# Minibinder design against the Sulfurimonas hydrogenase maturation protease

The target is the hydrogenase maturation protease from Sulfurimonas.

Target sequence: MRAVIGYGSSIRGEDAFGLDVIKELQKLPLKETKLFSAHQLTPETVLELQDADEIIFIDTCHDDKNPYALACSLALQSTLNLSHHISPKTIIYMLRSLYAKNPHFYIYSMMSGSFDGITDNVRYKDRVSMTTDHIVSFGGE

Starting minibinder: MEKVEKKAVKLAREVAKEAIAKGMSNEEVKALAEERLREFLKEQLESGEAPPLPKKDQKFFVWHSMFAVADAIDDLR

Predicted structure:
């Protein structure tokens, strides 16, 4: 079973990217896939994902240091951050350490062009479509 | 993998610039860049610059790198 979780804020422009990808995926008859939408990742998310053998996270990149950073299961390095915001790597760490689970995971992050709404609807919709198509092709295996 | 990822982003931009200069459509640019990224990753795996990756992780690397290609097209068009 595969889990696909899109998260972010629906009222902060392109921060809705993960949510919008999930909306597109919900229109499709995906096999062995569970879809999740959230405002943010929480410890409860770990419980929801514990039965998945593969997890795809979809979010918006707000840090320009690595706008195309790719995180595969083989490259996992996690530093625990005890803030109010939980990252995908924190979720994977908790699955490993607390539930003895080691799912494969992938993070799709779109680099945000603006904090102030969607300033280029054509670009935004293209990225939503690209990501939806990639996930459909990737999960058809 | 961070150095490999950064090189992939640079390659994506270089391929997009070259292909646009040759008059290719956006679809043609993306197809060429995808092929070049697959070849690049194969070279990185053979040289040991990238660690051994399962085939599915290799597909993910190429697919995710296509965001850099799409961004390059937007910047150059």
């Amino acid at each position: 079973m595969r889990a696909v979780i899109g998260y972010g804020s629906s009222i902060r422009g392109e921060d809705a990217f993960g949510l919008d990808v999930i909306k597109e995926l919900q229109k499709l008859p995906l096999k062995e896939t569970k879809l999740f939408s959230a405002h943010q990742l929480t410890p409860e998310t770990v419980l929801e994902l514990q039965d998945a053998d593969e997890i795809i996270f979809i979010d918006t990149c707000h840090d320009d240091k690595n706008p195309y950073a790719l995180a595969c299961s083989l490259a996992l390095q996690s530093t625990l951050n005890l803030s109010h915001h939980i990252s995908p790597k924190t979720i994977i760490y908790m699955l490993r350490s607390l539930y003895a689970k080691n799912p494969h995971f992938y993070i799709y992050s779109m680099m945000s062009g603006s904090f102030d709404g969607i300033t280029d609807n054509v670009r935004y919709k293209d990225r939503v479509s690209m990501t939806t198509d990639h996930i459909v092709s990737f999960g058809g295996e | 993998m961070e150095k490999v990822e950064k090189k992939a982003v640079k390659l994506a931009r270089e391929v997009a610039k070259e292909a646009i200069a040759k008059g290719m459509s956006n679809e043609e640019v993306k197809a060429l860049a995808e092929e070049r990224l697959r070849e690049f990753l194969k070279e990185q795996l053979e040289s040991g610059e990238a660690p051994p990756l399962p085939k599915k992780d290799q597909k993910f690397f190429v697919w995710h790198s296509m965001f850099a290609v799409a961004d390059a097209i937007d910047d150059l068009r």

All structures and outcomes below are computed predictions, and none has been checked by experiment.

## E5R + F67W

Binder E5, in helix 1, lies against target A69 and L70 and hydrogen-bonds to the L70 backbone. Binder F67, in helix 3, sits among target Y68, S109, M110, R127 and M130. The variant is predicted to bind about as well as the starting design, which remains the parent. R5 trades the backbone bond for one to target N66, while W67 reaches target F17 but leaves S109 and M130. Gains and losses may cancel.

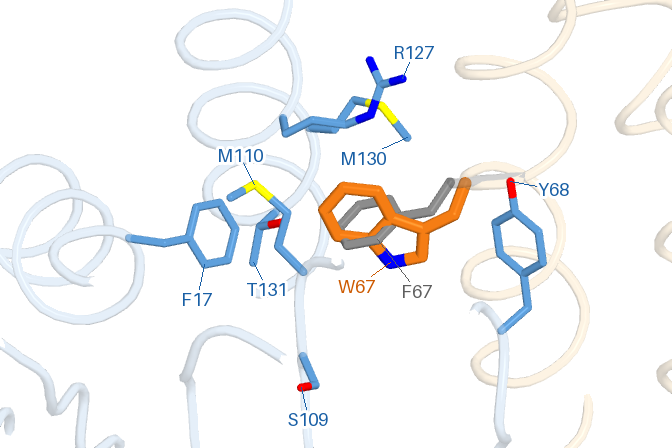
F67W near target Y68, M110 and R127, with the old side chain gray, the new one orange and target residues blue. The close-ups each come from a single predicted structure, whose polar contacts are dashed; only those that persist from model to model count as bonds in the text.

## W63M

Binder W63, in helix 3, rests on target H134. Methionine here is predicted to strengthen binding, and the variant becomes the parent. M63 keeps H134 and adds F138 on the same target helix, while binder F67 gains target Y108 and binder E5 bonds to target N66. A flexible hydrophobic chain probably fits against these rings more easily than a rigid indole.

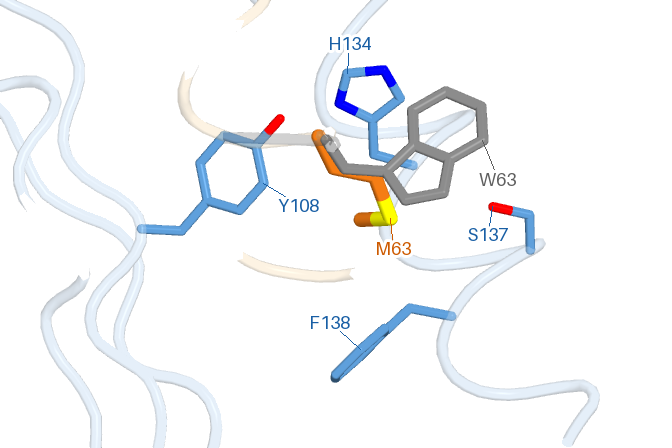
W63M beside target H134, S137 and F138.

## V9I + K30G + S65K

Binder V9 in helix 1 contacts target Y68, while K30 in helix 2 and S65 in helix 3 only graze target D126 and Y68, respectively. This variant comes out far behind in the prediction and is dropped. It cannot be placed reliably on the target. Glycine could destabilize helix 2, or the larger side chains could crowd Y68, but the effects cannot be separated.

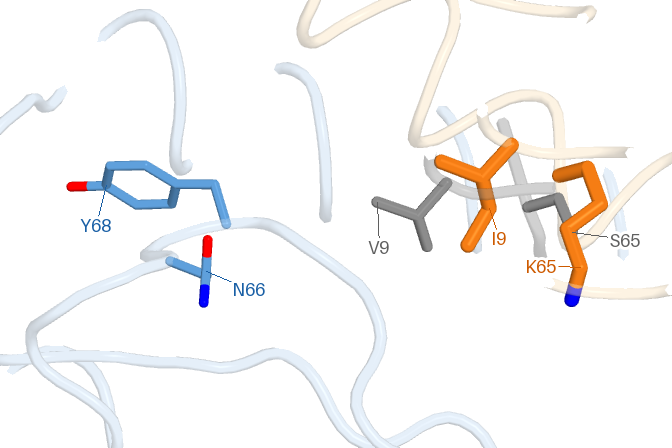
V9I and S65K with target N66 and Y68.

## M63A + H64S

Binder M63 spans target H134 and F138. Its neighbor H64 touches target Y68, Y108 and S109 and hydrogen-bonds to the S109 backbone. Shortening both is expected to reduce affinity, so the parent stays. A63 reaches only H134, and S64 just brushes target Y68 and L70. Lost packing and the missing hydrogen bond are plausible causes, with the share of each substitution unknown.

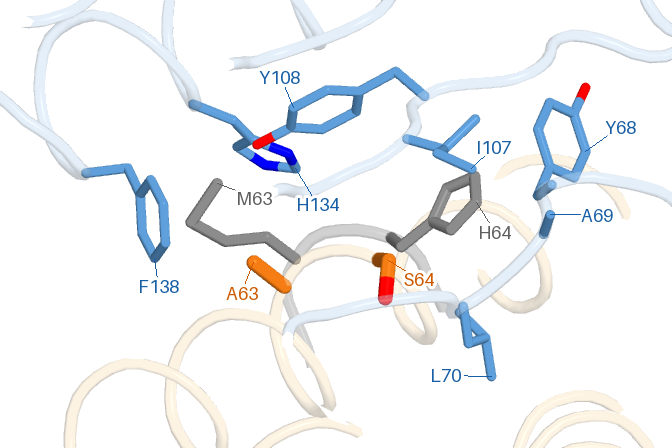
M63A and H64S with target Y68, Y108, H134 and F138.

## K56H

Binder K56, early in helix 3, forms a salt bridge with target E54 and leans on F138. Predicted binding is essentially unchanged, and the substitution is not adopted. H56 hydrogen-bonds to E54 and touches target Y106 as well as F138, while binder E5 loses its bond to target N66. In this pose, the exchange appears to be an even one.

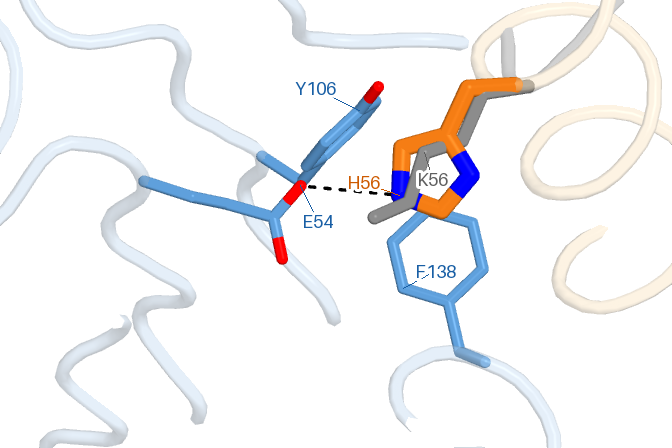
K56H among target E54, Y106 and F138.

## F67L + D71K

Binder F67 covers target Y68, Y108, S109, M110, R127 and M130. Binder D71, a turn along the helix, hydrogen-bonds to Y68 and forms salt bridges with target R123 and R127. The pair is predicted to be very harmful and is discarded. No dependable pose emerges. Lysine would bring positive charge toward the arginines and leucine would cover less surface, so either could contribute.

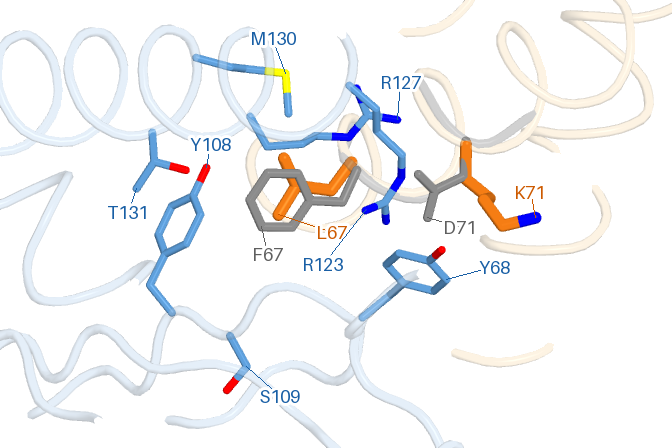
F67L and D71K laid onto the parent's pose, with target Y68, Y108, R123 and R127.

## H64M

Binder H64 lies against target Y68, Y108 and S109, bonding to the backbone of the last. With methionine, the design is predicted to bind worse, and the parent is retained. M64 keeps both tyrosines but cannot supply the hydrogen bond. Binder F67 also slips from target S109 and M110 toward T131. In this pose, those losses seem to outweigh new salt bridges from binder D74 and D75 to target R123.

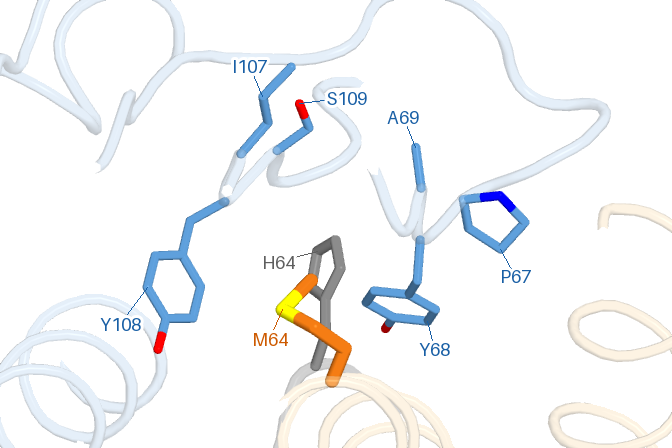
H64M beside target Y68, Y108 and S109.

## L53F + K59R + D71I

Binder L53, in a loop, touches target L70. Binder K59, in helix 3, bonds to the target S137 backbone, rests on F138 and pairs with E141. Binder D71 engages target Y68, R123 and R127. Together the substitutions are expected to reduce affinity sharply, and none is kept. F53 still meets L70 and R59 still pairs with E141, but R59 leaves S137 and F138, and I71 contacts only target M111. The loss of polar interactions along helix 3 is a likely cost.

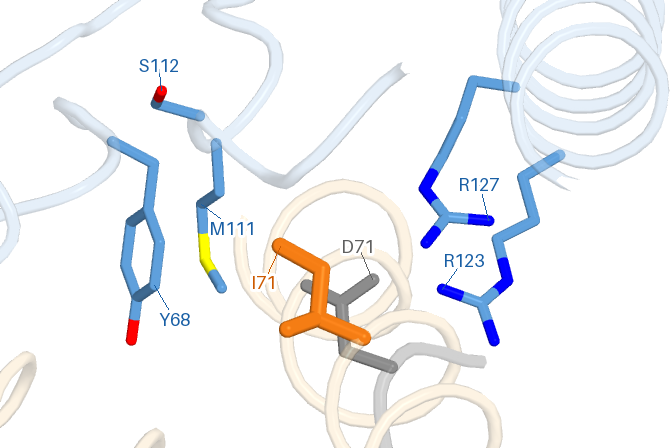
D71I with target Y68, M111, R123 and R127.

## K59R + D74Q

Binder K59 contacts target S137, F138 and E141, while D74, late in helix 3, forms a salt bridge with target R127. The variant is predicted to bind worse and is set aside. R59 again lacks the S137 backbone bond, and Q74 exchanges its salt bridge for a hydrogen bond to target R123. Binder A70 loses its backbone bond to R127, and binder F67 loses some packing. Either substitution could be responsible.

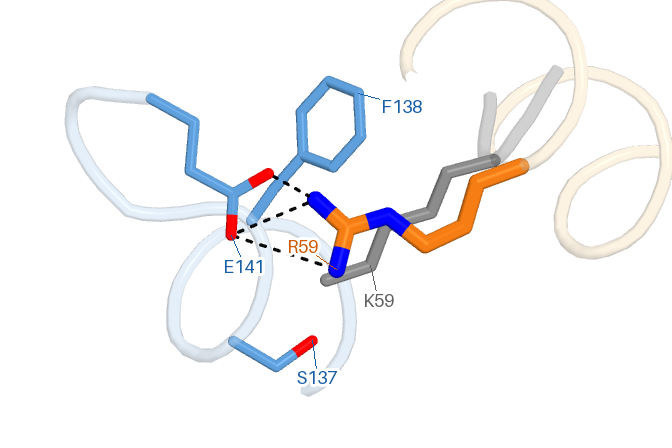
K59R near target S137, F138 and E141.

## H64M + M66D + D71N

In helix 3, binder H64 contacts target Y68, Y108 and S109. Binder M66 skims target M130 and H134, and binder D71 holds target Y68, R123 and R127. The combination comes out ahead in the prediction and becomes the parent.

The binder shifts on the target. M64 now meets target C72, D66 lies against H134, and N71 touches A69 and hydrogen-bonds to the L70 backbone, which binder E5 releases. Binder M1 gains target L74 and A75, and binder E2 gains Q77. Since H64M alone was unfavorable, the benefit probably depends on the rearrangement, and no single substitution can be credited.

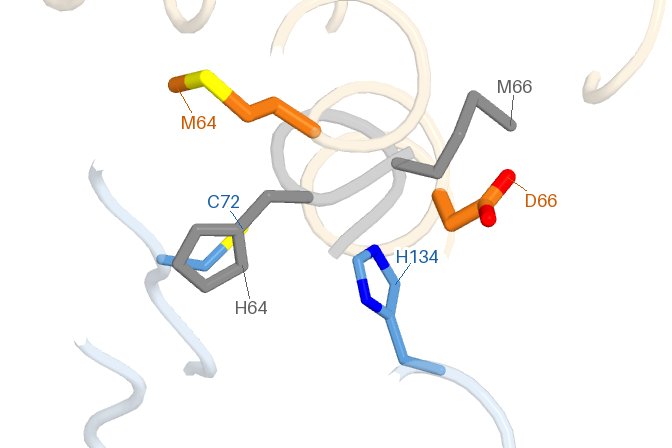
H64M and M66D with target C72 and H134, the old binder laid onto the new pose.

## M64V + N71Y

Binder M64 touches target C72, and binder N71 contacts A69 and the L70 backbone on the same target strand. These substitutions are predicted to weaken binding greatly and are rejected. V64 meets L70 instead of C72, while Y71 bonds to target N66 instead of the strand backbone. Binder M1 and E2 lose contacts too. Tyrosine is probably too long to reproduce the asparagine bond, and branched valine is less suited to a helix.

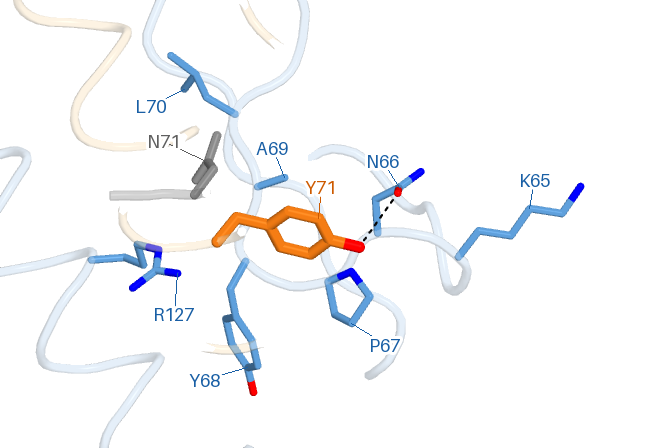
N71Y near target N66, A69 and L70.

## M1R + N71A

Binder M1, at the N-terminus, rests on target L74 and A75, while binder N71 touches target A69 and bonds to the L70 backbone. The variant falls far behind in the prediction, leaving the parent in place. R1 finds no stable partner, A71 only grazes target R127, and binder E2 loses target Q77 and S78. The result again fits a role for the N71 backbone bond, though the loosened N-terminus may matter as much.

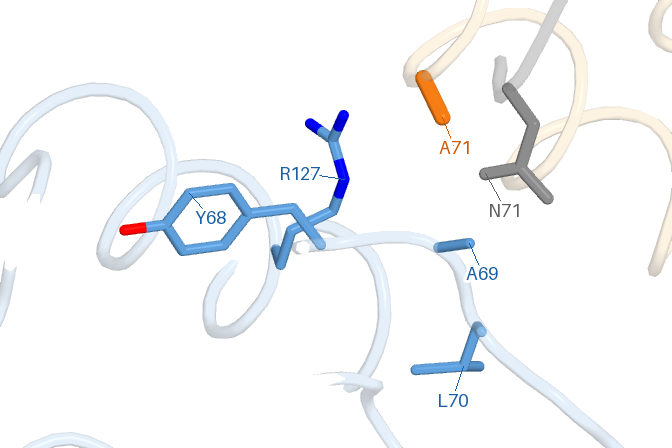
N71A with target A69, L70 and R127.

## E5Q

In the shifted pose, binder E5 hydrogen-bonds to target S73 and the backbones of L74 and A75. Glutamine is predicted to be harmless but brings no clear gain, so E5 stays. Q5 keeps the S73 and L74 bonds, loses the A75 bond and adds packing against L74. Hydrogen bonding here apparently does not require a negative charge.

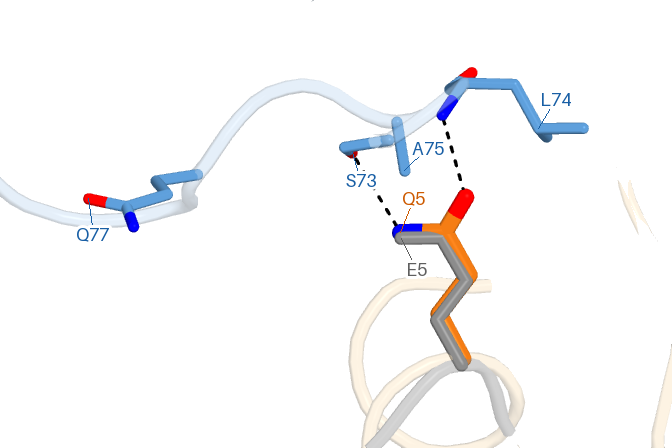
E5Q beside target S73, L74 and A75.

## K56H in the shifted pose

Binder K56 still pairs with target E54 and touches F138. This time histidine is expected to enhance affinity, and it enters the parent. H56 hydrogen-bonds to E54 and keeps F138, while binder E2 loses a hydrogen bond to target S78. The ring may suit F138 better in this pose, but the contacts do not explain why the same substitution made no difference earlier.

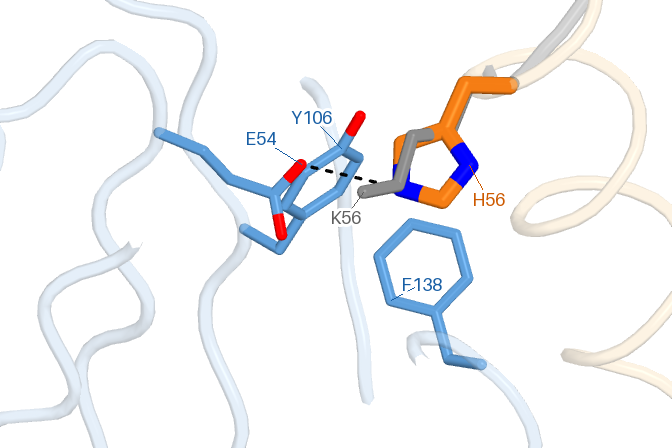
K56H with target E54, Y106 and F138.

## F61D + F67W

Binder F61, in helix 3, makes only glancing contact with target L74, whereas binder F67 now nestles among target L70, A71, C72, Y108 and H134. The variant is predicted to bind much worse and is dropped. Its placement is too uncertain to assign contacts. Aspartate may disturb the binder's own hydrophobic packing, or tryptophan, tolerated alongside E5R in the original pose, may be too large for this site.

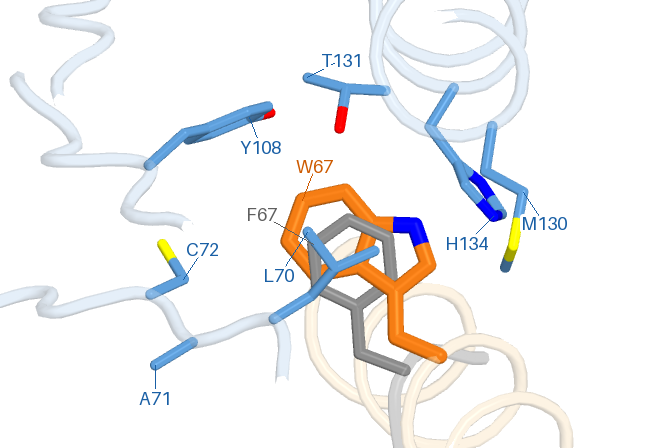
F67W among target L70, C72, Y108 and H134.

## E5Q on the H56 parent

Binder E5 now bonds to target Q77 as well as S73 and the L74 and A75 backbones. Glutamine comes out level in the prediction, and the parent is unchanged. Q5 retains only the L74 hydrogen bond but lies against S73 and L74. New contacts from binder M1 to target L76 and from binder D57 to target H104 may compensate.

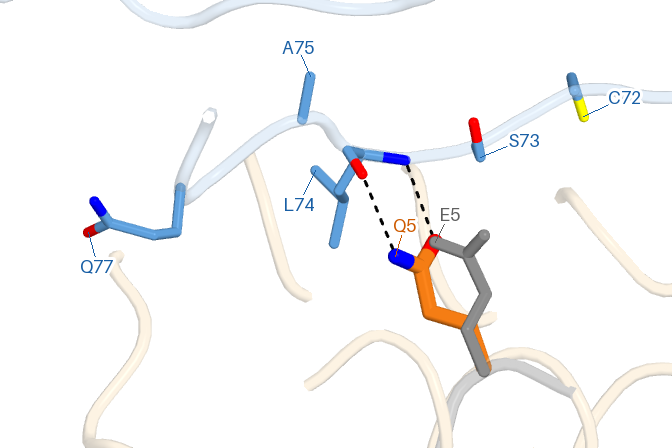
E5Q with target S73, L74, A75 and Q77.

## E5Q + V29I

Binder E5 bonds to target S73, L74, A75 and Q77, while V29, in helix 2, has no lasting contact with the target. The pair is predicted to be helpful and is carried forward. Q5 behaves as in the previous variant, and I29 stays off the interface. Binder E2 gains a salt bridge to target K89, binder D57 reaches L74, and binder M1 moves from L74 to target L76. Because E5Q alone was neutral on this parent, V29I appears to make the difference, at least alongside Q5. Direct contacts do not explain it, though altered packing within the binder might.

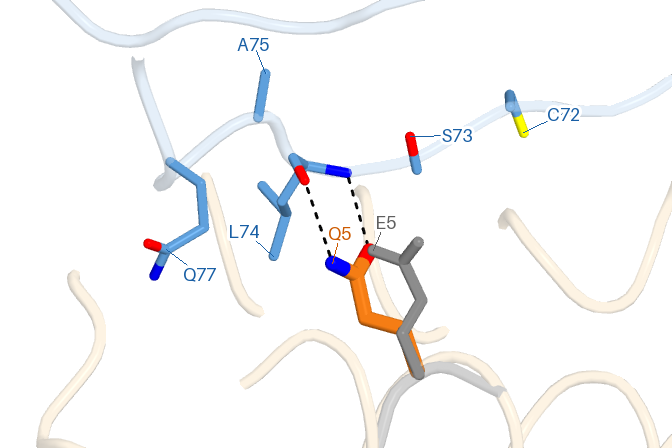
E5Q near target C72, S73, L74 and Q77.

## D66Y

Binder D66 lies against target H134. Tyrosine is predicted to weaken binding severely, so aspartate stays. Y66 still touches H134, and binder D57 loses its packing on target H104, a small change for so large an effect. The bulky ring may fit poorly, or the negative charge may be useful near the histidine.

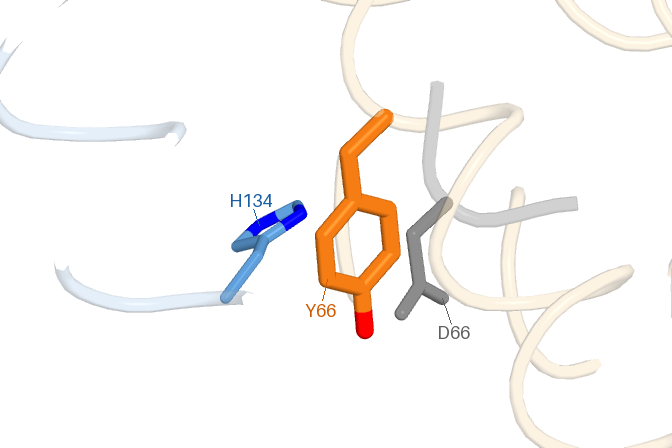
D66Y beside target H134.

## H56P + F60H

Binder H56 bonds to target E54 and touches F138. Binder F60, a turn further into helix 3, is surrounded by target C72, S73, L74, Y106, Y108 and F138. The variant is predicted to bind far worse and is not kept. No trustworthy pose is found. Proline cannot make the E54 bond and may distort the helix, while histidine puts a polar ring in a largely hydrophobic site. Either could account for the drop.

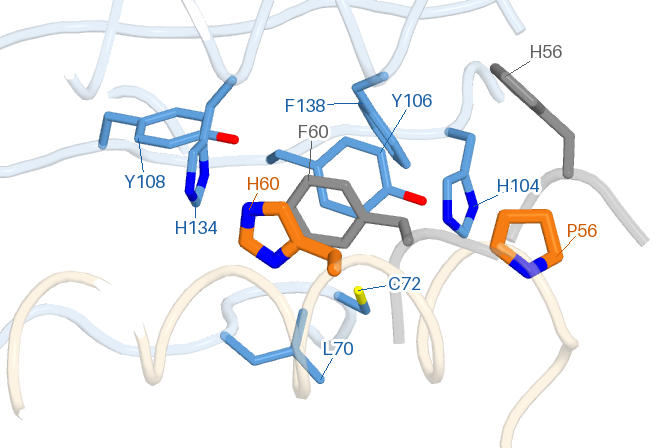
H56P and F60H with target C72, Y106, Y108 and F138.

## E5Q + V29I + K56H + W63M + H64M + M66D + D71N

The best design overall carries these substitutions. It is predicted to bind far better than the starting design, and its interface is modelled with confidence.

Final sequence: MEKVQKKAVKLAREVAKEAIAKGMSNEEIKALAEERLREFLKEQLESGEAPPLPKHDQKFFVMMSDFAVANAIDDLR

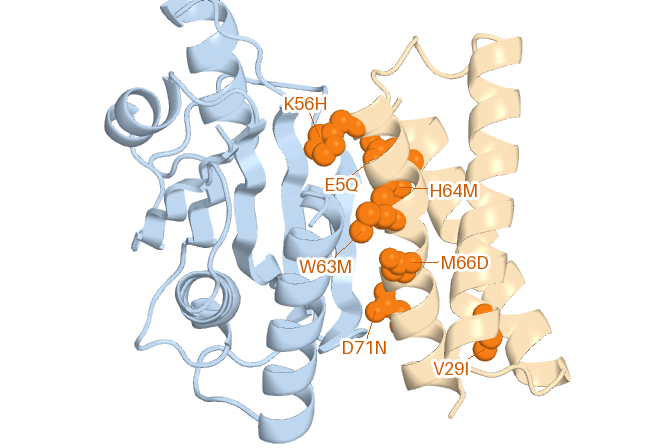
The final complex, with the target pale blue, the binder pale orange and side chains that differ from the start as orange spheres.

## What this target wants from a binder

The predictions favor a helix laid between the target's A69 to L74 strand and its helix bearing H134 and F138. The center is hydrophobic. Binder F60 and F67 both contact target C72 and Y108, although neither was varied alone. Flexible methionine is preferred to tryptophan at binder position 63, while methionine at 64 is favored only in the combination that shifts the pose.

Polar side chains surround this center. Binder N71 and Q5 hydrogen-bond to the target backbone at L70 and L74, and glutamate serves about as well at position 5. At one end of helix 3, binder H56 bonds to target E54, D57 to H104 and Y106, and K59 to the S137 and F138 backbones. At the other, binder D74 pairs with target R123 and R127. The favored design also sets binder M1 against target L76 and binder E2 against target K89, with I29 away from the interface.

The predictions argue most directly against tyrosine at binder position 66. Combined substitutions suggest, less certainly, avoiding proline at 56, arginine at 59, polar replacements for F60 or F61, small side chains at 63 and 64, and loss of the charge at 74. At position 71 they favor a short hydrogen-bonding side chain: every variant with lysine, isoleucine, tyrosine or alanine there is predicted to bind far worse.